Mutating a nanobody against a SpoIIAA-like protein

The target is a SpoIIAA-like protein from Pontibacter: MVTPIPAATHDTPMREFKSATGKTYLTISHDKKNRWIYNNWTGYVSTDNVKVGSTSFLEVLQQTGCAFTLIDNRELVGPWDQSLEWIKNEWVPAAKKVGLRFYAHVVNKDTFAEAAALQMQDFVKGEFEMRVFYSMPDAQEWLQQQMSVPI

The starting nanobody, numbered sequentially along its chain: QVQLQESGGGLVQAGGSLTLSCAVSGLVNKIILTGWFRQAPGKEREFVAAIRWILGVTYYTDSVKGRFTISRDNAKNTVFLQMNSLKPEDTAVYYCAAAKDLYDDDDDPESEYDYWGQGTQVTVSS

Structure prediction before any mutation:
Amino acid sequence: MVTPIPAATHDTPMREFKSATGKTYLTISHDKKNRWIYNNWTGYVSTDNVKVGSTSFLEVLQQTGCAFTLIDNRELVGPWDQSLEWIKNEWVPAAKKVGLRFYAHVVNKDTFAEAAALQMQDFVKGEFEMRVFYSMPDAQEWLQQQMSVPI
Amino acid sequence: QVQLQESGGGLVQAGGSLTLSCAVSGLVNKIILTGWFRQAPGKEREFVAAIRWILGVTYYTDSVKGRFTISRDNAKNTVFLQMNSLKPEDTAVYYCAAAKDLYDDDDDPESEYDYWGQGTQVTVSS
């Protein structure tokens, strides 16, 4: 028998964000099987796109109570470092407040997206656990390991 | 479970100002977005402005940019629409709406709002 839930929760986004040209730049999914929130950033994003999408991501964390997150930037094109000041000063404090604990960030090596992710990793130290990965399996394994740690 | 109560509507001359209020009560910890819609006689209800609760990100329809300001009182769960430089074409019933989810797989903005107020009349005389 196929699964008792016909829609694949991982493949059906909770949120979808489109640019002014109609291209999807972010999807947000609650992977209930793996118990994390998945963000898939694609294409070029403006600073306004980052604000809109990243705020919605916090709304999803607040509503679900989920503390584990997987950020897929492998299809993100171009730099997003112009958003880092807003992320540091506004988004990070709000993310801590809504209960974000683990932030797995997947990028490709030698990209502008990687450079921005490493800068973000530096300024979130002490707020929540962020780690940069170069493959989805490694990021997923890290999140699963964090869920298994006795508290 | 969530109730919305608008206030502040009325009659105003063109060029004047009004502030609409929307008091949000009940299970408000689920609310992520509050917005204003308006419906003029004989027209479809249209989006005016919205504000996200976590970080105060705002949205405006083009016809009100620079004239209307949406804001939120963080302590009172009250959302305001400051309407300046009012025009006769702003005459409408204004509805407050709130969402617990932002976007499903539908790009109709009105369908994203789960809770609606009863509306408040704004009339702008020439």
């Amino acid at each position: 028998m196929v699964t008792p839930i016909p829609a694949a929760t991982h493949d059906t986004p909770m949120r979808e964000f489109k640019s002014a040209t109609g291209k999807t730049y972010l999807t947000i999914s609650h992977d209930k099987k793996n118990r994390w929130i998945y963000n898939n950033w694609t294409g070029y994003v403006s600073t306004d796109n980052v604000k809109v999408g990243s705020t919605s991501f916090l709304e999803v964390l607040q509503q679900t109570g989920c503390a584990f997150t997987l950020i897929d930037n492998r299809e993100l094109v171009g730099p997003w470092d112009q958003s880092l000041e807003w992320i540091k000063n506004e988004w990070v404090p709000a993310a801590k407040k809504v209960g974000l604990r683990f932030y797995a960030h997947v990028v490709n090596k030698d990209t502008f997206a990687e450079a921005a992710a490493l800068q973000m990793q530096d300024f979130v130290k002490g707020e929540f656990e962020m780690r940069v990965f170069y493959s989805m399996p490694d990021a997923q394994e890290w999140l699963q390991q964090q869920m298994s740690v006795p508290i | 479970q969530v109730q919305l109560q608008e206030s502040g509507g009325g009659l105003v001359q063109a060029g004047g100002s009004l502030t609409l209020s929307c008091a949000v009560s009940g299970l408000v910890n689920k609310i992520i977005l509050t917005g204003w819609f308006r419906q003029a006689p004989g027209k479809e209800r249209e989006f005016v402005a919205a504000i996200r609760w976590i970080l105060g990100v705002t949205y405006y329809t083009d016809s009100v940019k620079g004239r209307f300001t949406i804001s939120r009182d963080n302590a009172k769960n009250t959302v305001f629409l400051q309407m300046n430089s009012l025009k006769p074409e702003d005459t409408a019933v204004y509805y407050c709406a709130a969402a617990k989810d932002l976007y499903d797989d539908d790009d109709d903005p009105e369908s994203e709002y789960d809770y609606w107020g009863q509306g408040t009349q704004v009339t702008v005389s020439s």

Structures and binding outcomes alike are computed from a model's assessment of the interface, not measured.

Is predicted binding gained or reduced with V57L and D101N? Gained, by a lot. Leucine 57 rests against target T55 as valine did, with a longer hydrophobic reach. Neutral N101 gives up a salt bridge to target R15, while binder K30 gains a hydrogen bond to the backbone of target Q63. These contacts do not clearly explain the gain, and neither mutation can be credited alone. Both enter the reference, the best design so far, on which each round builds.

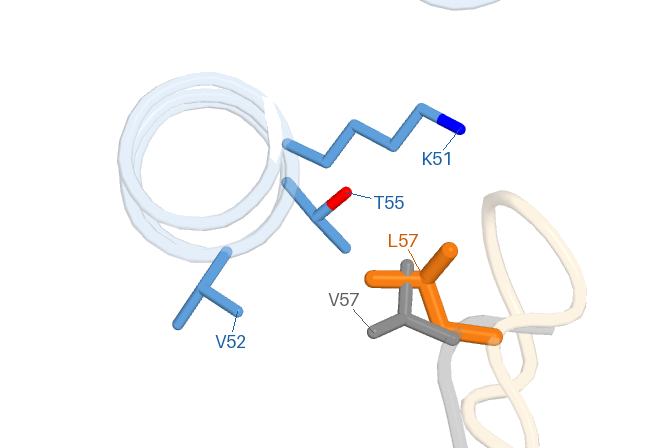
V57L beside target K51, V52 and T55, with the old side chain gray, the new one orange and the target blue. These views use one predicted model apiece and draw its polar contacts as dashes; the description keeps to bonds found in a majority of the models.

Do L55R, L57F and N101F make modelled binding tighter, looser or the same? Much looser, and the binder can no longer be placed reliably. Binder L55 normally nestles among the target's helical residues T55, W86, E90, W91 and A94. Charged arginine probably suits this largely hydrophobic pocket poorly, though either phenylalanine could also contribute.

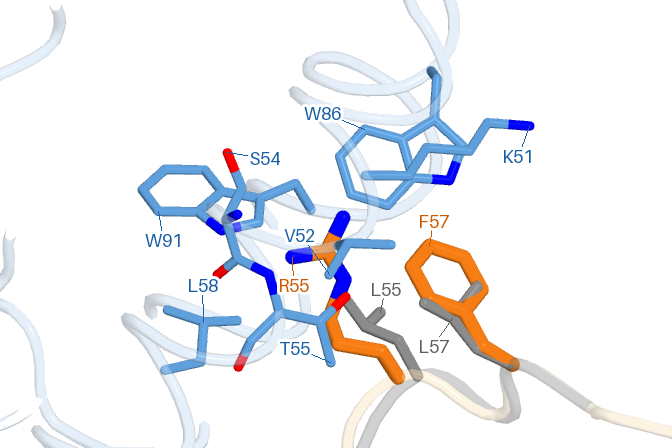
L55R and L57F laid onto the earlier pose, near target V52, T55, W86 and W91.

If L55W and Y59H go into the binder, is the complex expected to be more or less stable? Far less stable, with no dependable binding arrangement. Tryptophan may be too bulky for the L55 pocket. Binder Y59 only grazes target V52, but histidine cannot be cleared on that basis.

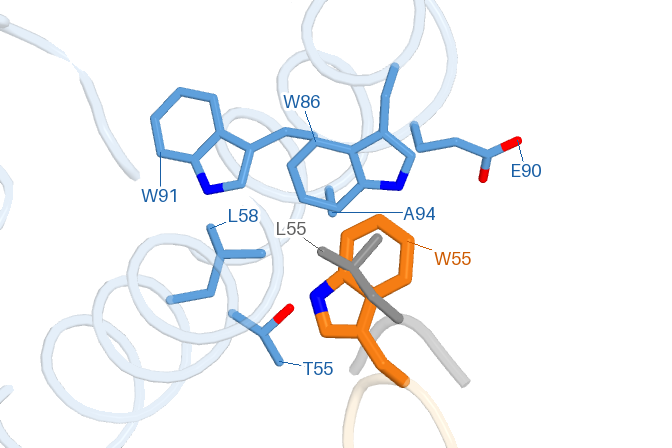
L55W among target T55, W86, E90, W91 and A94.

Is the variant with L33I, D104N and D107Y predicted to bind worse than the reference? No, better. In CDR3, N104 now lies against target E16 and hydrogen-bonds to its backbone, and binder D105 settles onto target F17 and V52. Removing negative charge near a glutamate may let the loop approach. Positions 33 and 107 make no lasting target contact before or after. All three mutations are kept.

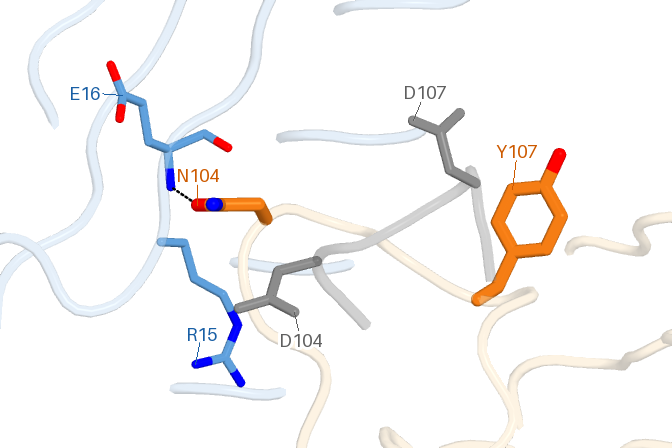
D104N and D107Y, with target R15 and E16.

Are R52H, L55W and L102W harmful or helpful to the modelled complex? Very harmful, leaving the binder's position uncertain. In the reference, binder R52 forms a salt bridge with target E59, which a shorter, mostly neutral histidine is unlikely to replace. The tryptophans add bulk in the L55 pocket and at L102, which has a backbone hydrogen bond with target R15.

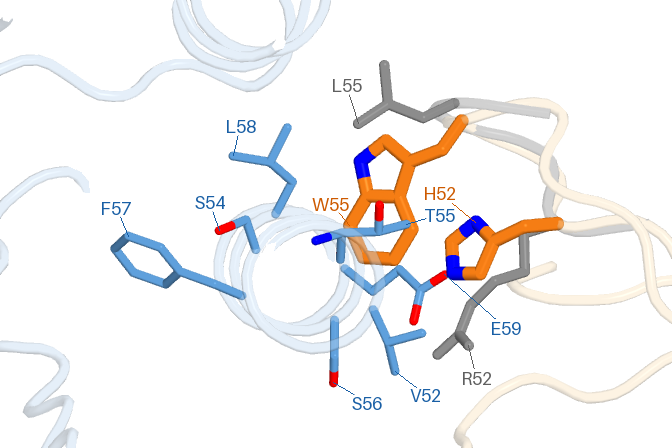
L55W and R52H laid onto the earlier pose, near target T55, L58 and E59.

With I31T and N101D, is computed binding gained or reduced? Gained. The restored aspartate forms a salt bridge with target R15 and a hydrogen bond with Q63, while position 31 loses a faint contact with target Q62. Binder N104 drops its hydrogen bond, but binder Y103 now lies against target R15 and E16 and hydrogen-bonds to E16. Both mutations join the reference, and the result suggests that the first round's gain may owe more to V57L.

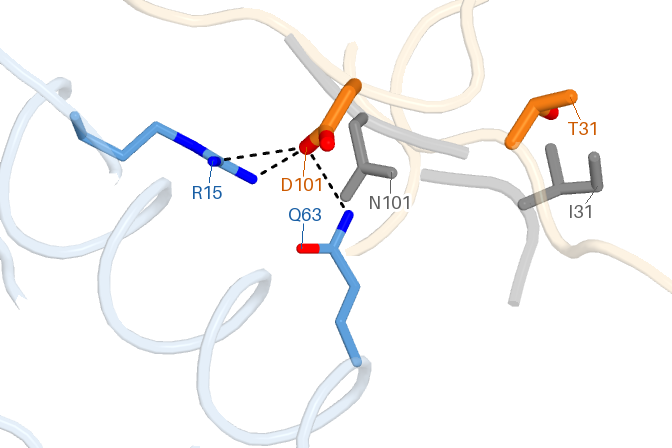
N101D and I31T, with target R15 and Q63.

What is the verdict on I32Y and Y103N: tighter, looser or the same? Much looser, in the prediction. Tyrosine 32 still meets target E59, so the visible loss is at 103. There tyrosine lies along the target strand M14, R15 and E16, with hydrogen bonds to E16 that include backbone pairing. The smaller asparagine holds none of this steadily.

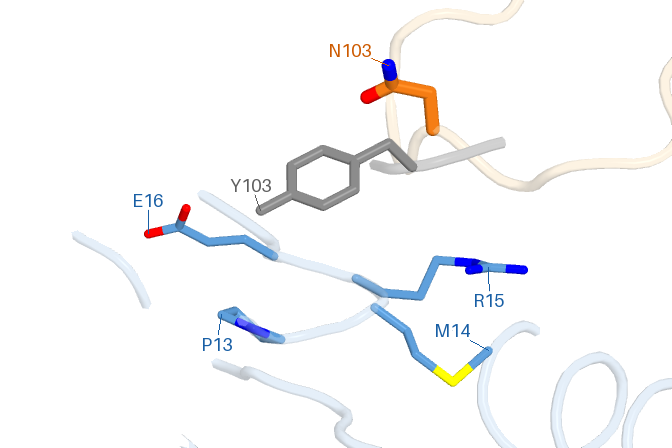
Y103N beside target P13, M14, R15 and E16.

Would I32L, L55I and Y103D make the predicted complex more or less stable? Far less stable. L32 touches target Q63 as well as E59, and I55 stays in the pocket, trading target E90 for L58. D103 lets go of the strand, plausibly because it lacks the ring and brings negative charge toward target E16.

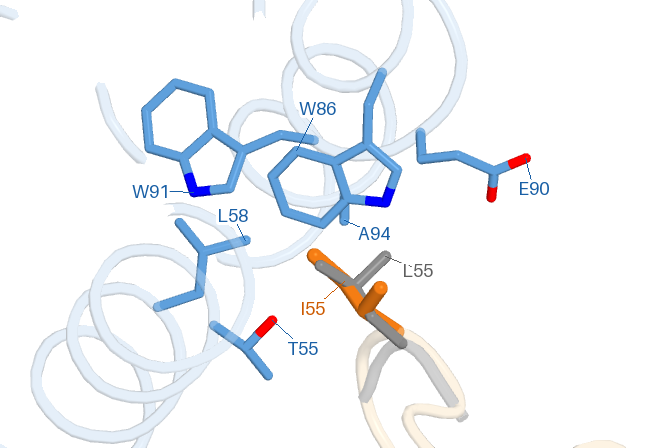
L55I among target T55, L58, W86, E90, W91 and A94.

Does a variant with R52G, K100R and D105E bind worse than the reference in the model? Yes, far worse, and no trustworthy pose emerges. Glycine cannot form the salt bridge to target E59. The other mutations alter residues that contact target Q63 (K100) and target F17 and V52 (D105), so the blame cannot be apportioned.

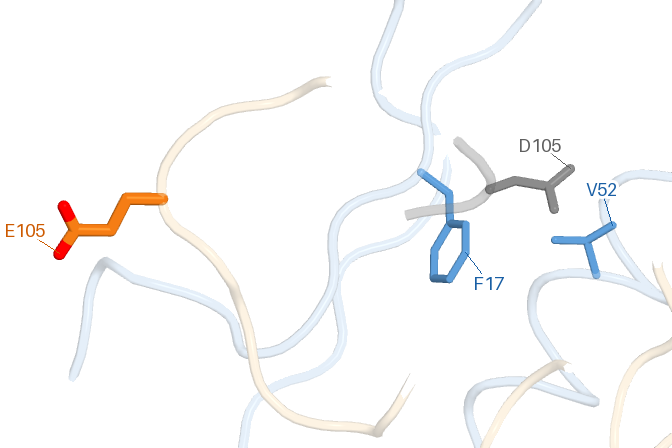
D105E laid onto the earlier pose, beside target F17 and V52.

Do Y103I and D105G harm or help the computed complex? They harm it. I103 loses the strand, and glycine has no side chain to set against target F17 and V52. Binder L57 also parts from V52, and binder L102 loses its backbone bond with target R15. Hydrophobicity alone seems insufficient at 103.

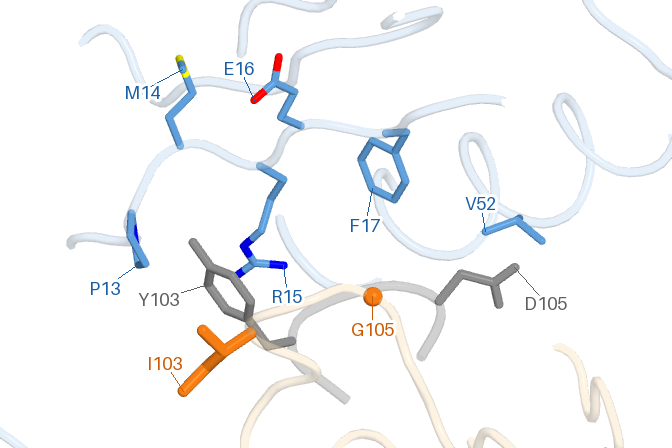
Y103I and D105G, with target M14, R15, E16, F17 and V52.

Is binding expected to be gained or reduced with L102I, Y103L and N104G? Reduced. I102 merely brushes target R15, without the backbone bond, and leucine 103 fails to hold the strand. Position 104 remains marginal. Binder L55 also loses target E90, and binder R52 comes close to target R15, where the positive charges may repel.

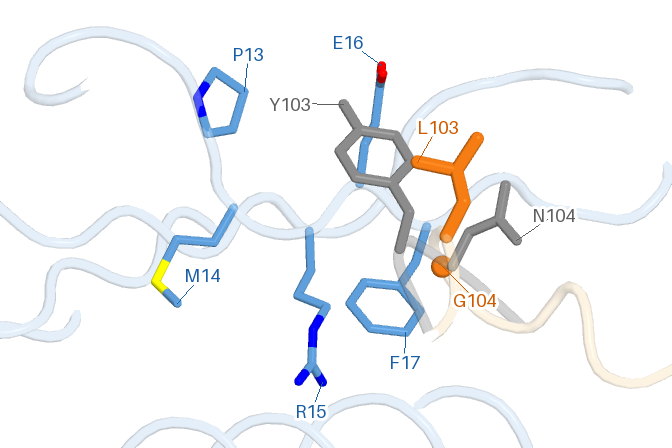
Y103L and N104G, with target M14, R15, E16 and F17.

Is modelled binding tighter, looser or the same with I54L and N104G? About the same, so the reference stands. Leucine 54 keeps target L58 and E59 and exchanges Q62 for V98, while position 104 still skims target E16 and F17. Binder L55 loses target E90 and binder K100 its bond to target Q63, suggesting that these contacts are dispensable or compensated here.

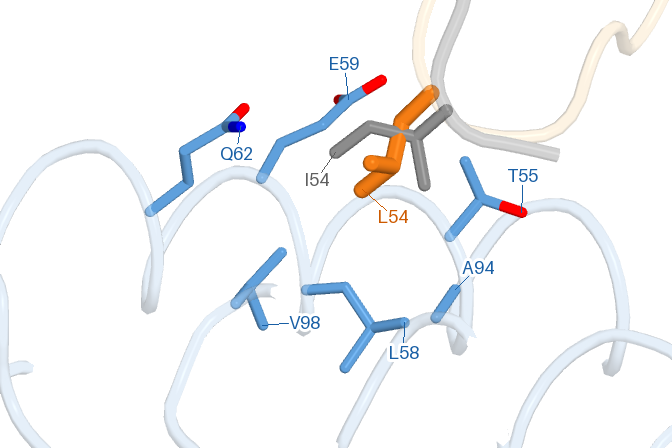
I54L near target L58, E59, Q62 and V98.

If the binder takes L55W, D101Y and Y103M, is the predicted complex more or less stable? Far less stable, without a reliable placement. The mutations enlarge the pocket residue, remove the charge facing target R15 and take the ring off the strand. Every variant with L55W fares this way, although it is never tested alone.

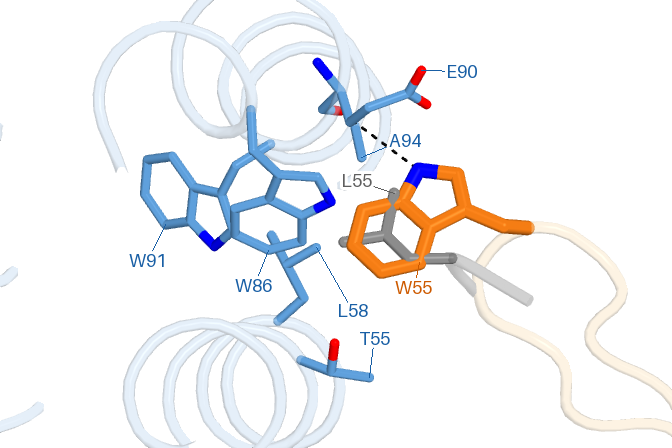
L55W with target T55, L58, W86 and W91.

Is the D101E and Y103E variant a worse predicted binder than the reference? Yes, worse. E101 preserves the salt bridge with target R15 but not the hydrogen bond to Q63. E103 leaves the strand, and binder L102 loses its backbone bond with R15. Keeping the charge pair is apparently not enough.

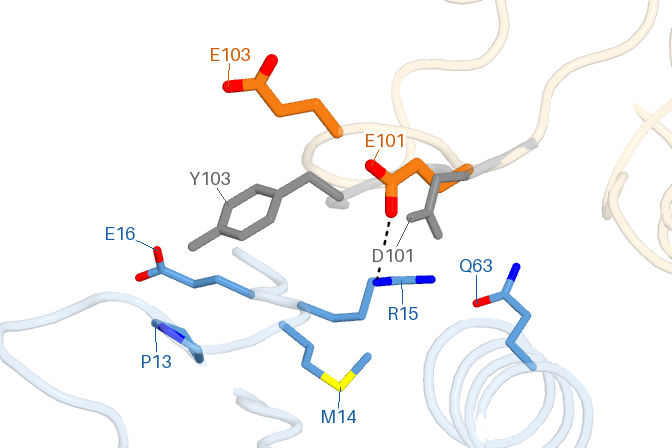
Y103E and D101E, with target M14, R15, E16 and Q63.

Are Y59D and L102P expected to be harmful or helpful? Very harmful. Position 59 loses only a light touch on target V52, proline retains the backbone bond with target R15, and binder I32 and R52 even gain contacts. The contacts do not explain this result.

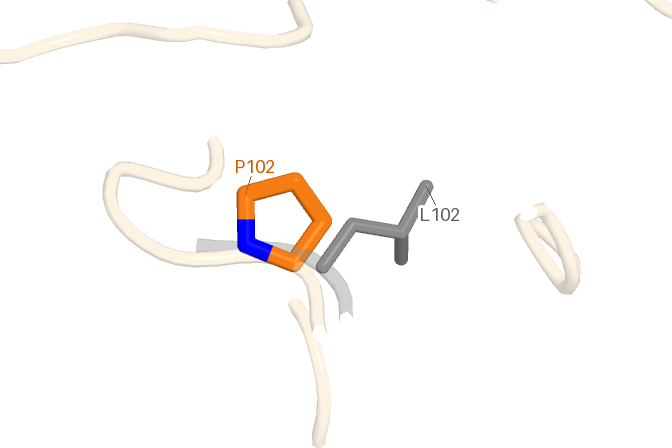
L102P, with no target residue close enough to be drawn.

Is computed binding gained or reduced by I54V, Y59R and N104K? Greatly reduced. The shorter valine keeps target L58 and E59 but misses Q62, R59 finds no steady partner, and K104 stays peripheral. Binder L55 trades target E90 for L58, and binder R52 gains target T55. These modest shifts leave the size of the loss unexplained.

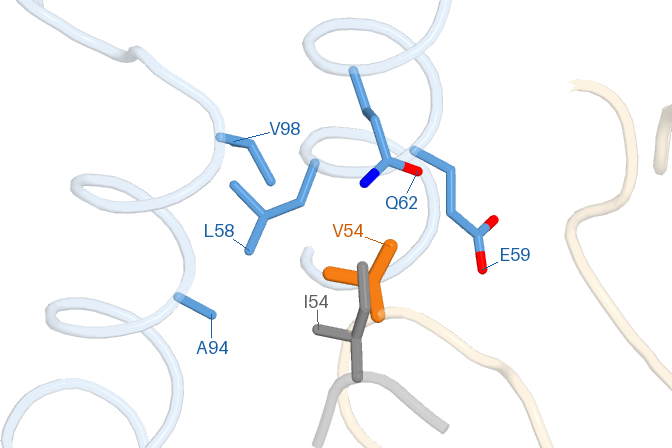
I54V near target L58, E59 and Q62.

What is the verdict on L55S and N104G: tighter, looser or the same predicted binding? Looser. Serine touches and hydrogen-bonds to target T55 but abandons the rest of the pocket. Binder L57 loses target T55, and binder K100 and Y103 lose hydrogen bonds to target Q63 and E16, respectively. Since N104G also appears in a neutral round, the small, polar serine is the likelier cause.

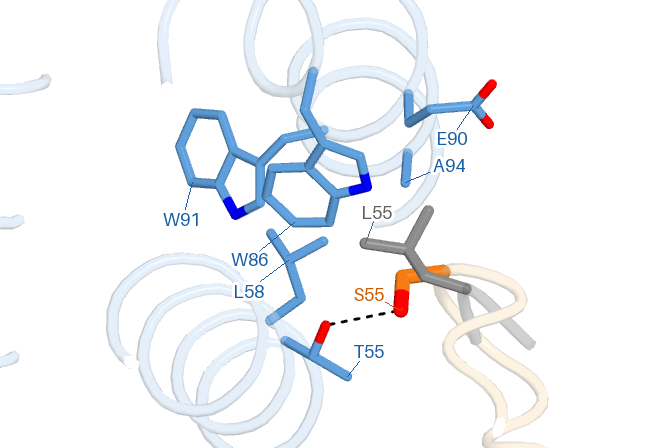
L55S among target T55, W86, E90, W91 and A94.

The best design carries I31T, L33I, V57L, D104N and D107Y, with D101 restored, and is predicted to bind far better than the start: QVQLQESGGGLVQAGGSLTLSCAVSGLVNKTIITGWFRQAPGKEREFVAAIRWILGLTYYTDSVKGRFTISRDNAKNTVFLQMNSLKPEDTAVYYCAAAKDLYNDDYDPESEYDYWGQGTQVTVSS

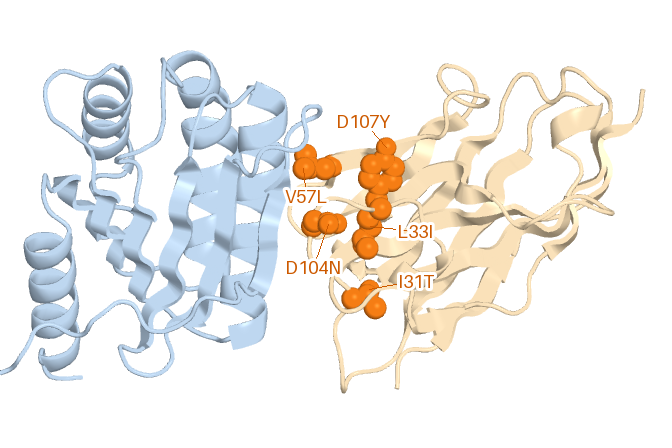
The final complex, with the target pale blue, the binder pale orange and side chains that differ from the start as orange spheres.

What, then, does this target want from a binder? Against its helices, the predictions favor medium-sized hydrophobic side chains: binder L55 in the pocket by target W86 and W91, isoleucine or leucine at 54 by target L58, and L57 over target K51, V52 and T55. Target E59 takes a salt bridge from binder R52 and packing from binder I32. Along the strand, they favor binder D101 pairing with target R15 and Q63, a backbone bond from binder L102 to R15, tyrosine at 103 across target M14 to E16, and binder D105 against target F17 and V52, with a neutral residue at 104.

The predictions disfavor bulky, charged or small polar residues at binder position 55, and every tested variant that replaces binder Y103, R52 or even the lightly engaged Y59. Because those mutations always come with others, each warning is an inference from the pattern across rounds.